# Mutating a minibinder against a DUF1877 domain-containing protein

The starting design is a helical minibinder of 84 residues that lies against a DUF1877 domain-containing protein from Betaproteobacteria. All structures and changes in binding are computed, and none has been checked by experiment.

Target: MGMLVNVVVADPEDAGAIIESPKPIEEEWKGFESRGLDQAKFAMLHALLTGELFDEAMSDCGPVYAASEEGPWLMKLPDETVQQLARLDEDALDRVGEELAATEEFEADGWPSDAVMGFVNDLADLAGVARAQGRAMFVWMAADA

Starting design: MKKARDMSLEEMKDKLRELLEKFPDYKVIREKIEKFLEKTKEDRESAYRDFRFLISSIYFYATEQGDKELIEVMEKYYELIKRR

This is the structural model for those sequences.
Amino acid sequence: MGMLVNVVVADPEDAGAIIESPKPIEEEWKGFESRGLDQAKFAMLHALLTGELFDEAMSDCGPVYAASEEGPWLMKLPDETVQQLARLDEDALDRVGEELAATEEFEADGWPSDAVMGFVNDLADLAGVARAQGRAMFVWMAADA
Amino acid sequence: MKKARDMSLEEMKDKLRELLEKFPDYKVIREKIEKFLEKTKEDRESAYRDFRFLISSIYFYATEQGDKELIEVMEKYYELIKRR
């Protein structure tokens, strides 16, 4: 649970530099910082947007690359998820937030509904930037100090 | 109206088969539903989650396509999965 997360927009070729960064959002990559996110939460989002079964969504939200056994870790968001997030209107984003907030992944971790909605809105805004630039989105995860 | 939370796996499948019958020409919808129809016995929470997500994703597809008839039908399906 105690993961510090940076979600960033970058060219796919930047993956090596991102995973080696001590904190990507303080460097050249536009993004936002969050806490308590993991591969499973992004897979829930991917499944919700695409209709894939959850096990397939977990596979699509991989591989998770590890710099070491103690992190940091990096995953690339599937391009389909980025494009879908960038296209959703406010009503659709509200439904996404409502559905994610109802999942065991968010409820078991104690996320209040407004925090889930904030995450969805931040992610959609960043997805809009990624789409406008023709770039990918990466999720960098590190042990929270 | 019986909510999806109270449906068996076979009842969820039947609702999805009804949707295929109404919209037989939508390949994307058929492909998504057919994957769900391959489910066998599994825990109810997992099946219900997948059903909710499938309904939501078809709704998002319908809105992107601007298909008013499909949107209207999917609003009714969405009522099945509302928490409240």
């Amino acid at each position: 649970m105690g993961m510090l997360v940076n979600v960033v927009v970058a060219d796919p070729e930047d993956a090596g530099a991102i995973i080696e960064s001590p904190k990507p959002i303080e460097e050249e990559w536009k993004g936002f910082e969050s806490r308590g996110l993991d591969q499973a939460k992004f897979a829930m989002l991917h499944a919700l947007l695409t209709g894939e079964l959850f096990d397939e969504a977990m596979s699509d939200c991989g591989p998770v690359y590890a710099a070491s056994e103690e992190g940091p870790w990096l995953m690339k968001l599937p391009d389909e998820t980025v494009q879908q997030l960038a296209r959703l209107d406010e009503d659709a984003l509200d439904r996404v937030g409502e559905e994610l907030a109802a999942t065991e992944e968010f409820e078991a971790d104690g996320w209040p509904s407004d925090a889930v909605m904030g995450f969805v809105n931040d992610l959609a805004d960043l997805a809009g930037v990624a789409r406008a630039q023709g770039r990918a989105m990466f999720v960098w995860m590190a042990a929270d100090a | 109206m019986k909510k999806a939370r109270d449906m068996s796996l076979e009842e969820m499948k039947d609702k999805l088969r009804e949707l295929l019958e109404k919209f037989p020409d939508y390949k994307v919808i058929r492909e998504k539903i057919e994957k769900f129809l391959e489910k066998t016995k599994e825990d109810r929470e997992s099946a219900y989650r997948d059903f909710r997500f499938l309904i939501s994703s078809i709704y998002f597809y319908a809105t992107e396509q601007g298909d008013k008839e499909l949107i209207e039908v999917m609003e009714k399906y969405y009522e099945l999965i509302k928490r409240r």

Binder helix 3 runs through the middle of the interface, setting Phe53 against target Met44, Ala47 and Leu48, and Phe60 against a leucine-rich patch nearby. On one flank, helix 2 reaches target Thr50 and Glu56. On the other, helix 4 meets target Arg95 and Glu99. Each mutant is made from the best design so far, the incumbent, and compared with it.

## K32N

In complex with the target, K32N is predicted to be affinity-neutral. Asparagine keeps the lysine's hydrogen bond to the backbone of target Thr50, and its added contact with Gly51 brings no evident benefit. The starting design stays.

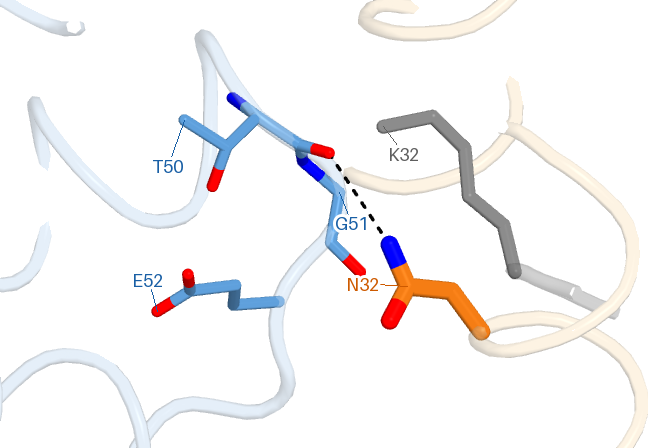
K32N beside target Thr50, Gly51 and Glu52, with the old side chain gray, the new one orange and target residues blue. Here and below, any dashes link polar atoms that lie close in one sampled model; only those that persist from model to model count as bonds in the text.

## D50N and K82R

The predicted affinity of D50N with K82R comes out ahead of the incumbent's. On helix 3, Asn50 still rests against target Leu53 and adds a hydrogen bond to the backbone of target Phe54. Arg82, in the binder's tail, sits near the like charge of target Arg95, whereas lysine had no lasting contact. The new hydrogen bond seems the likelier help, but neither mutation is tested alone. Both are carried forward.

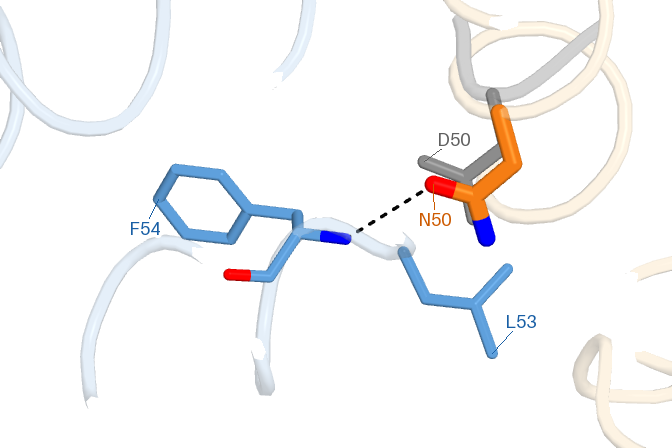
D50N with target Leu53 and Phe54.

## F53Q and R83L

With F53Q and R83L, predicted binding goes down sharply. Glutamine puts a polar group where a ring covered target Met44, Ala47, Leu48 and Phe54, and leucine cannot keep the tail's salt bridge to target Glu107. Either could matter, but the mutant cannot be reliably placed on the target and is discarded.

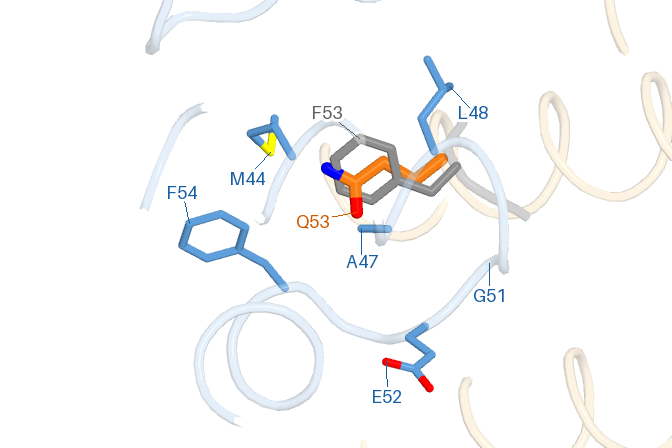
F53Q amid target Met44, Ala47, Leu48 and Phe54.

## S57E and Y59F

The computed outcome of S57E with Y59F is a large loss, with no dependable bound arrangement. On helix 3, Ser57 lay against target Thr50 and hydrogen-bonded to the Gly51 backbone, while binder Tyr59 leaned on target Arg95. A long, charged glutamate may not fit so near the target's main chain, though removing the tyrosine hydroxyl could also contribute. Neither is kept.

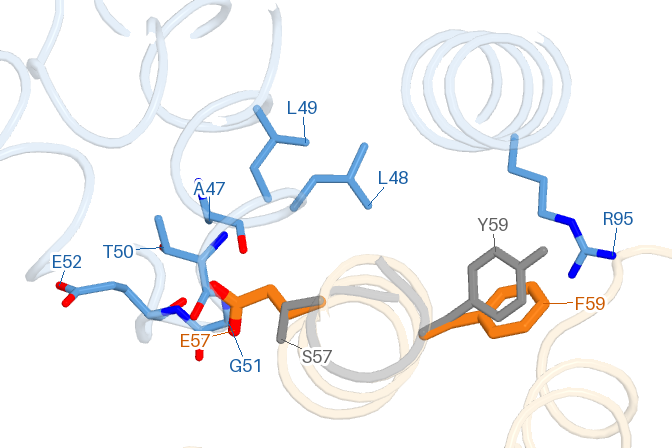
S57E and Y59F laid onto the earlier pose, near target Thr50, Gly51 and Arg95.

## K32Q

The modelled binding of K32Q is weaker than the incumbent's. Glutamine retains the bond to target Thr50, so the local contacts do not explain the drop. Elsewhere, binder Asn50 loses its bond to target Phe54, and binder Ser56 leaves target Leu48. Lysine stays.

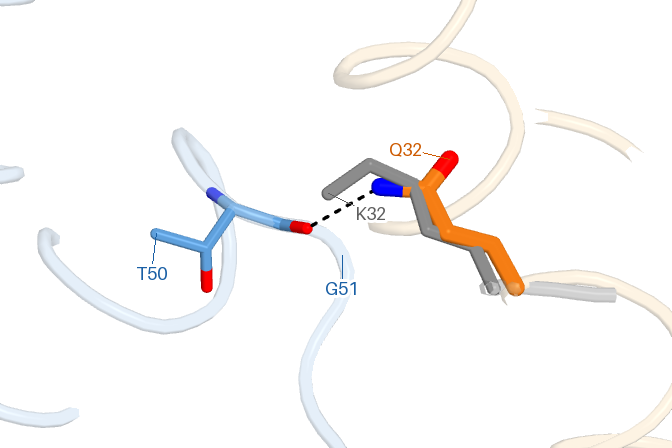
K32Q beside target Thr50 and Gly51.

## F60Y and I81V

Under F60Y and I81V, predicted binding is impaired. Tyrosine keeps most of the ring's contacts and bonds to the backbone of target Val96, but loses target Arg95. On helix 4, valine gives up a glancing contact with target Glu99. Burying a hydroxyl among nonpolar residues may cost more than its bond repays. The pair is dropped.

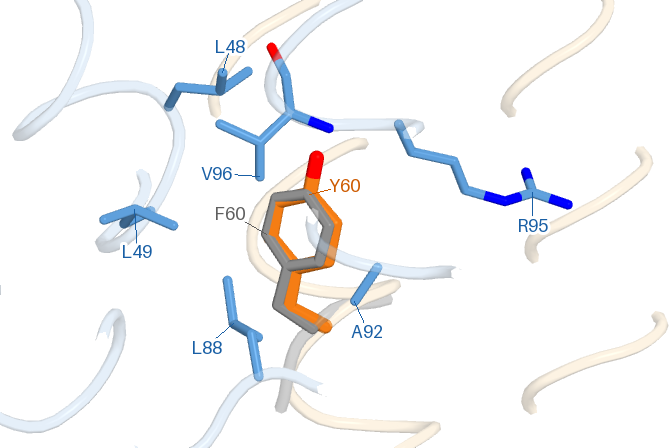
F60Y among target Leu48, Leu49, Leu88, Ala92, Arg95 and Val96.

## F53L

F53L is predicted to be an affinity-reducing mutation. Leucine still covers target Met44, Ala47 and Leu48 but no longer reaches Phe54, and binder Phe60 loses target Leu88. The smaller side chain seems to fill the site less fully in this design, and the incumbent stands.

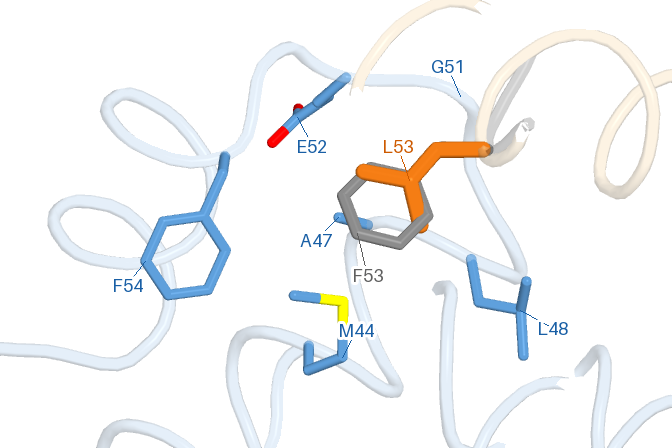
F53L facing target Met44, Ala47, Leu48 and Phe54.

## S57G

Set against the incumbent, S57G comes out far ahead in predicted affinity. Serine's contacts with target Thr50 and Gly51 give way to a hydrogen bond between the glycine backbone and that of target Leu48. Binder Ser56 also bonds to that backbone, and binder Lys39 gains target Leu53 and Glu56, although binder Phe60 sheds some packing. Glycine usually destabilizes a helix, but here it probably lets the chains draw closer. This mutant becomes the incumbent.

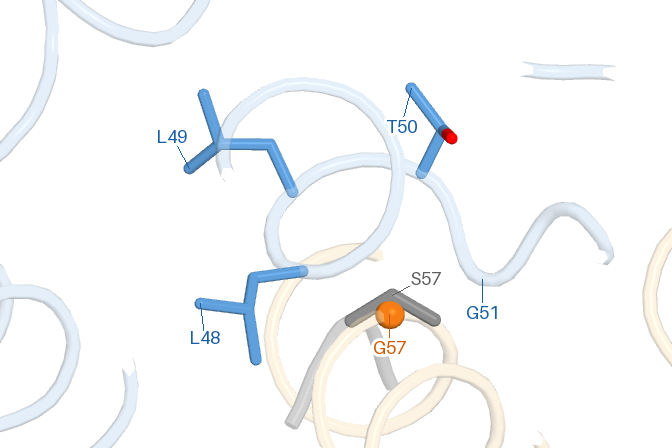
S57G against target Leu48, Leu49, Thr50 and Gly51.

## R83Q

With R83Q, computed binding stays put. Glutamine still touches target Ala102 but loses the salt bridge to Glu107, while binder Tyr59 gains a hydrogen bond to target Arg95. The tail's bridge appears dispensable or easily offset. The incumbent is unchanged.

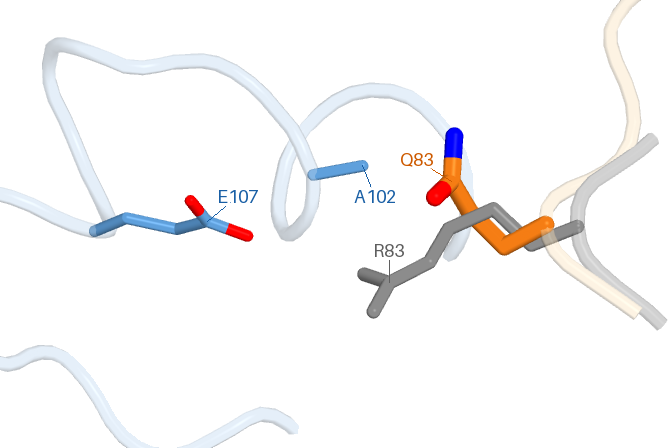
R83Q with target Ala102 and Glu107.

## F53L and E64V

The predicted outcome of F53L with E64V is an improvement. Binder Leu53 now reaches target Phe54 as well as Met44, Ala47 and Leu48. Farther along helix 3, valine trades glutamate's polar links with target Gln84 and Arg87 for packing against Arg87 and Leu88. Binder Lys32 and Lys35 gain salt bridges to target Glu52, and Lys32 also to target Glu80.

F53L alone lost ground earlier, so either valine outweighs its cost or leucine fits better alongside Gly57. Both mutations are carried forward.

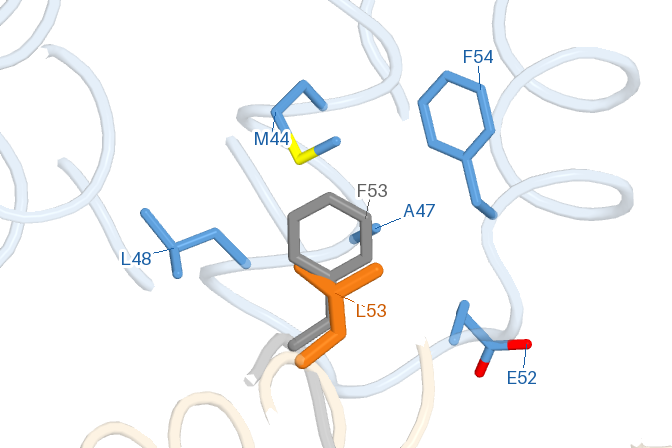
F53L among target Met44, Ala47, Leu48, Glu52 and Phe54.

## K35R and F36V

The modelled binding of K35R with F36V is on par with the incumbent's. On helix 2, Arg35 keeps the salt bridge to target Glu56 but not Glu52, and position 36 only grazes the target before and after. Neighboring lysines lose bridges too, suggesting that these charge pairs contribute little individually. Neither mutation is adopted.

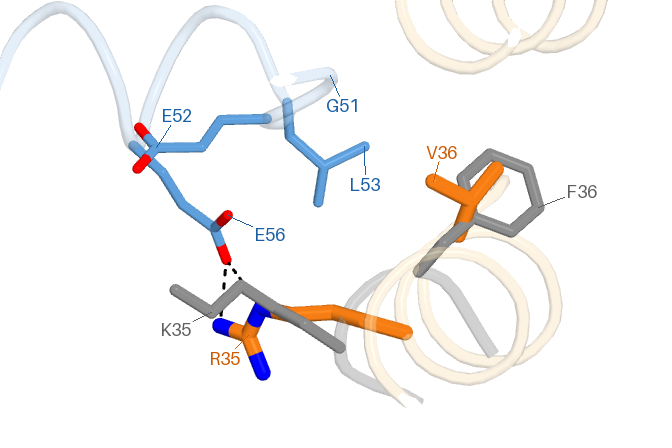
K35R and F36V near target Gly51, Glu52, Leu53 and Glu56.

## K32N and V64I

Under K32N and V64I, predicted binding is severely impaired. Asparagine keeps the bond to target Thr50 but forfeits bridges to Glu52 and Glu80, which lysine lacked when K32N was neutral. Isoleucine retains valine's contacts and adds target Gln84. The previous mutant lost those bridges harmlessly, so removal of the charge itself or crowding at position 64 may be involved. The incumbent holds.

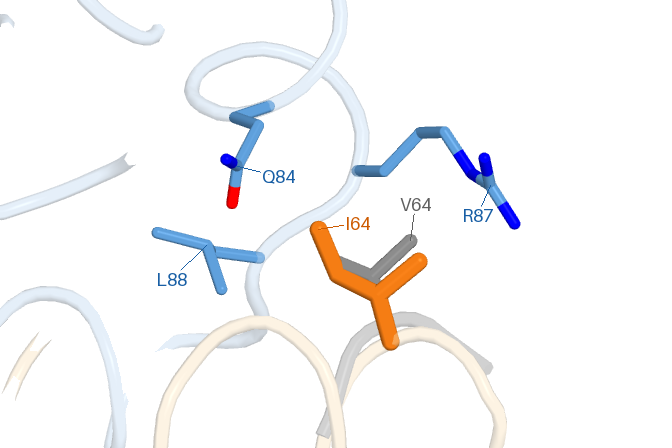
V64I beside target Gln84, Arg87 and Leu88.

## L53F and V64F

L53F with V64F is computed to be affinity-reducing. Binder Phe53 meets the same target residues as leucine did, and binder Phe64 adds target Gln84, while helix 2 loses bridges to target Glu52 and Glu80. The added bulk may shift how the binder sits. Both mutations are set aside.

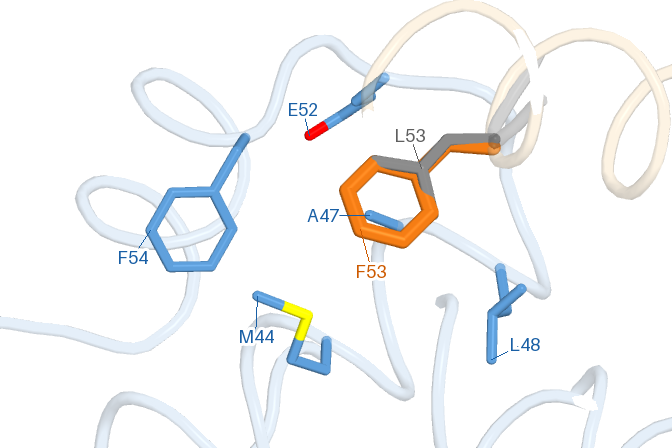
L53F facing target Met44, Ala47, Leu48 and Phe54.

## G57V

The predicted affinity of G57V comes out far behind, and no trustworthy complex emerges. Glycine's backbone bonded directly to that of target Leu48, and a branched side chain probably blocks so close an approach. Glycine stays.

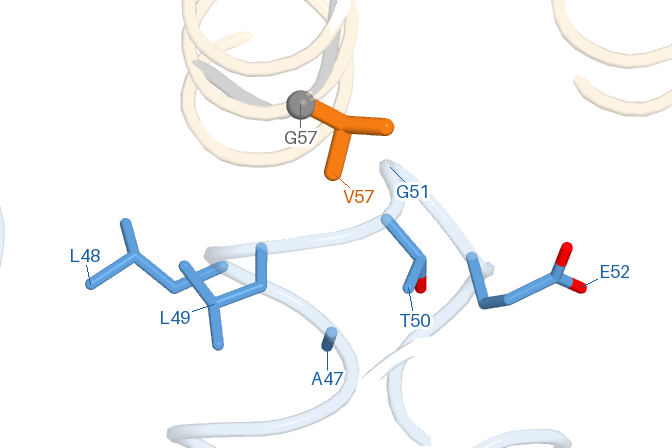
G57V laid onto the earlier pose, beside target Ala47 through Glu52.

## L53S and Y59D

With L53S and Y59D, expected binding goes down steeply. Serine touches only target Ala47, abandoning Met44, Leu48 and Phe54. Aspartate replaces tyrosine's packing against target Arg95 with a salt bridge, which apparently cannot make up for the nonpolar contact lost. The pair is rejected.

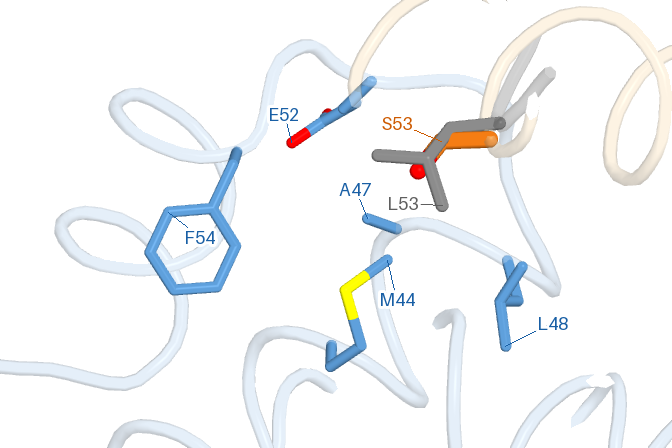
L53S with target Met44, Ala47, Leu48 and Phe54.

## F60K and Y61N

The modelled outcome of F60K with Y61N is a large loss. Lysine retains target Leu49 and Val96 and pairs with Glu99, but leaves Leu48, Leu88, Ala92 and Arg95. Binder Tyr61 only brushed target Gln84, so removing the ring at position 60 is the likelier cause. Neither mutation is kept.

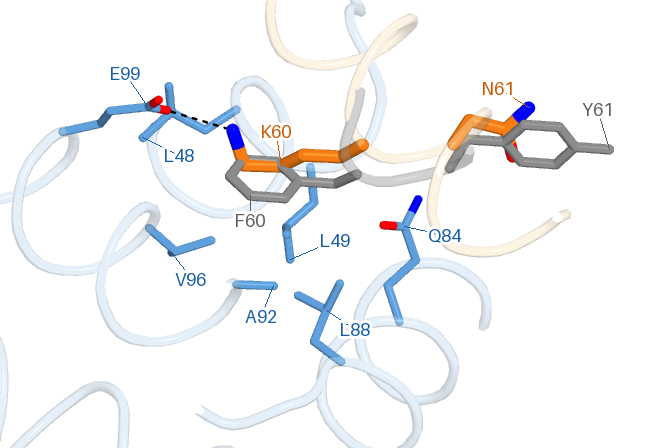
F60K and Y61N near target Leu49, Gln84, Leu88, Val96 and Glu99.

## T63L

The predicted binding of T63L is on par with the incumbent's. Leucine, like threonine, touches target Leu88 from helix 3 and finds no new partner. Binder Phe60 loses target Ala92, and binder Glu75 its bridge to target Arg95, at no evident net cost. The incumbent remains.

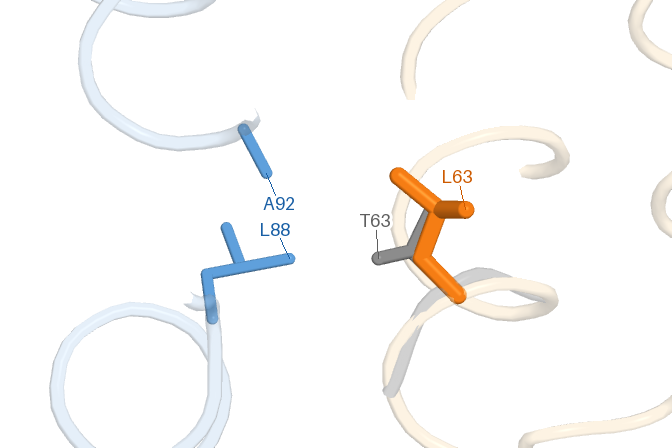
T63L beside target Leu88 and Ala92.

## The final design and what the target favors

The best design carries D50N, F53L, S57G, E64V and K82R. It is predicted to bind far better than the start, with a confidently modelled interface.

Final design: MKKARDMSLEEMKDKLRELLEKFPDYKVIREKIEKFLEKTKEDRESAYRNFRLLISGIYFYATVQGDKELIEVMEKYYELIRRR

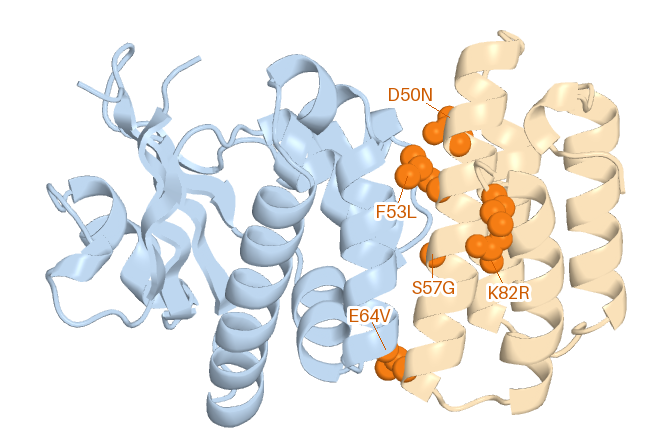
The final complex, with the target pale blue, the binder pale orange and side chains that differ from the start as orange spheres.

The predictions favor a closely seated, largely nonpolar face on binder helix 3. The clearest preference is for glycine at position 57, against the backbone of target Leu48. Beside it, position 53 needs a hydrophobic side chain that reaches target Met44 and Phe54, with the choice of leucine or phenylalanine depending on context. Phenylalanine suits position 60, amid the target's leucines. Asparagine at 50 and compact valine at 64 also appear favorable, though each arrived with another mutation.

On the flanks, the models favor keeping binder Lys32 near the target's acidic residues, and they tolerate the substitutions tried at binder positions 35, 36, 63 and 83. They argue against bulk at 57, polar or charged replacements at 53 and 60, and, less certainly, side chains larger than valine at 64.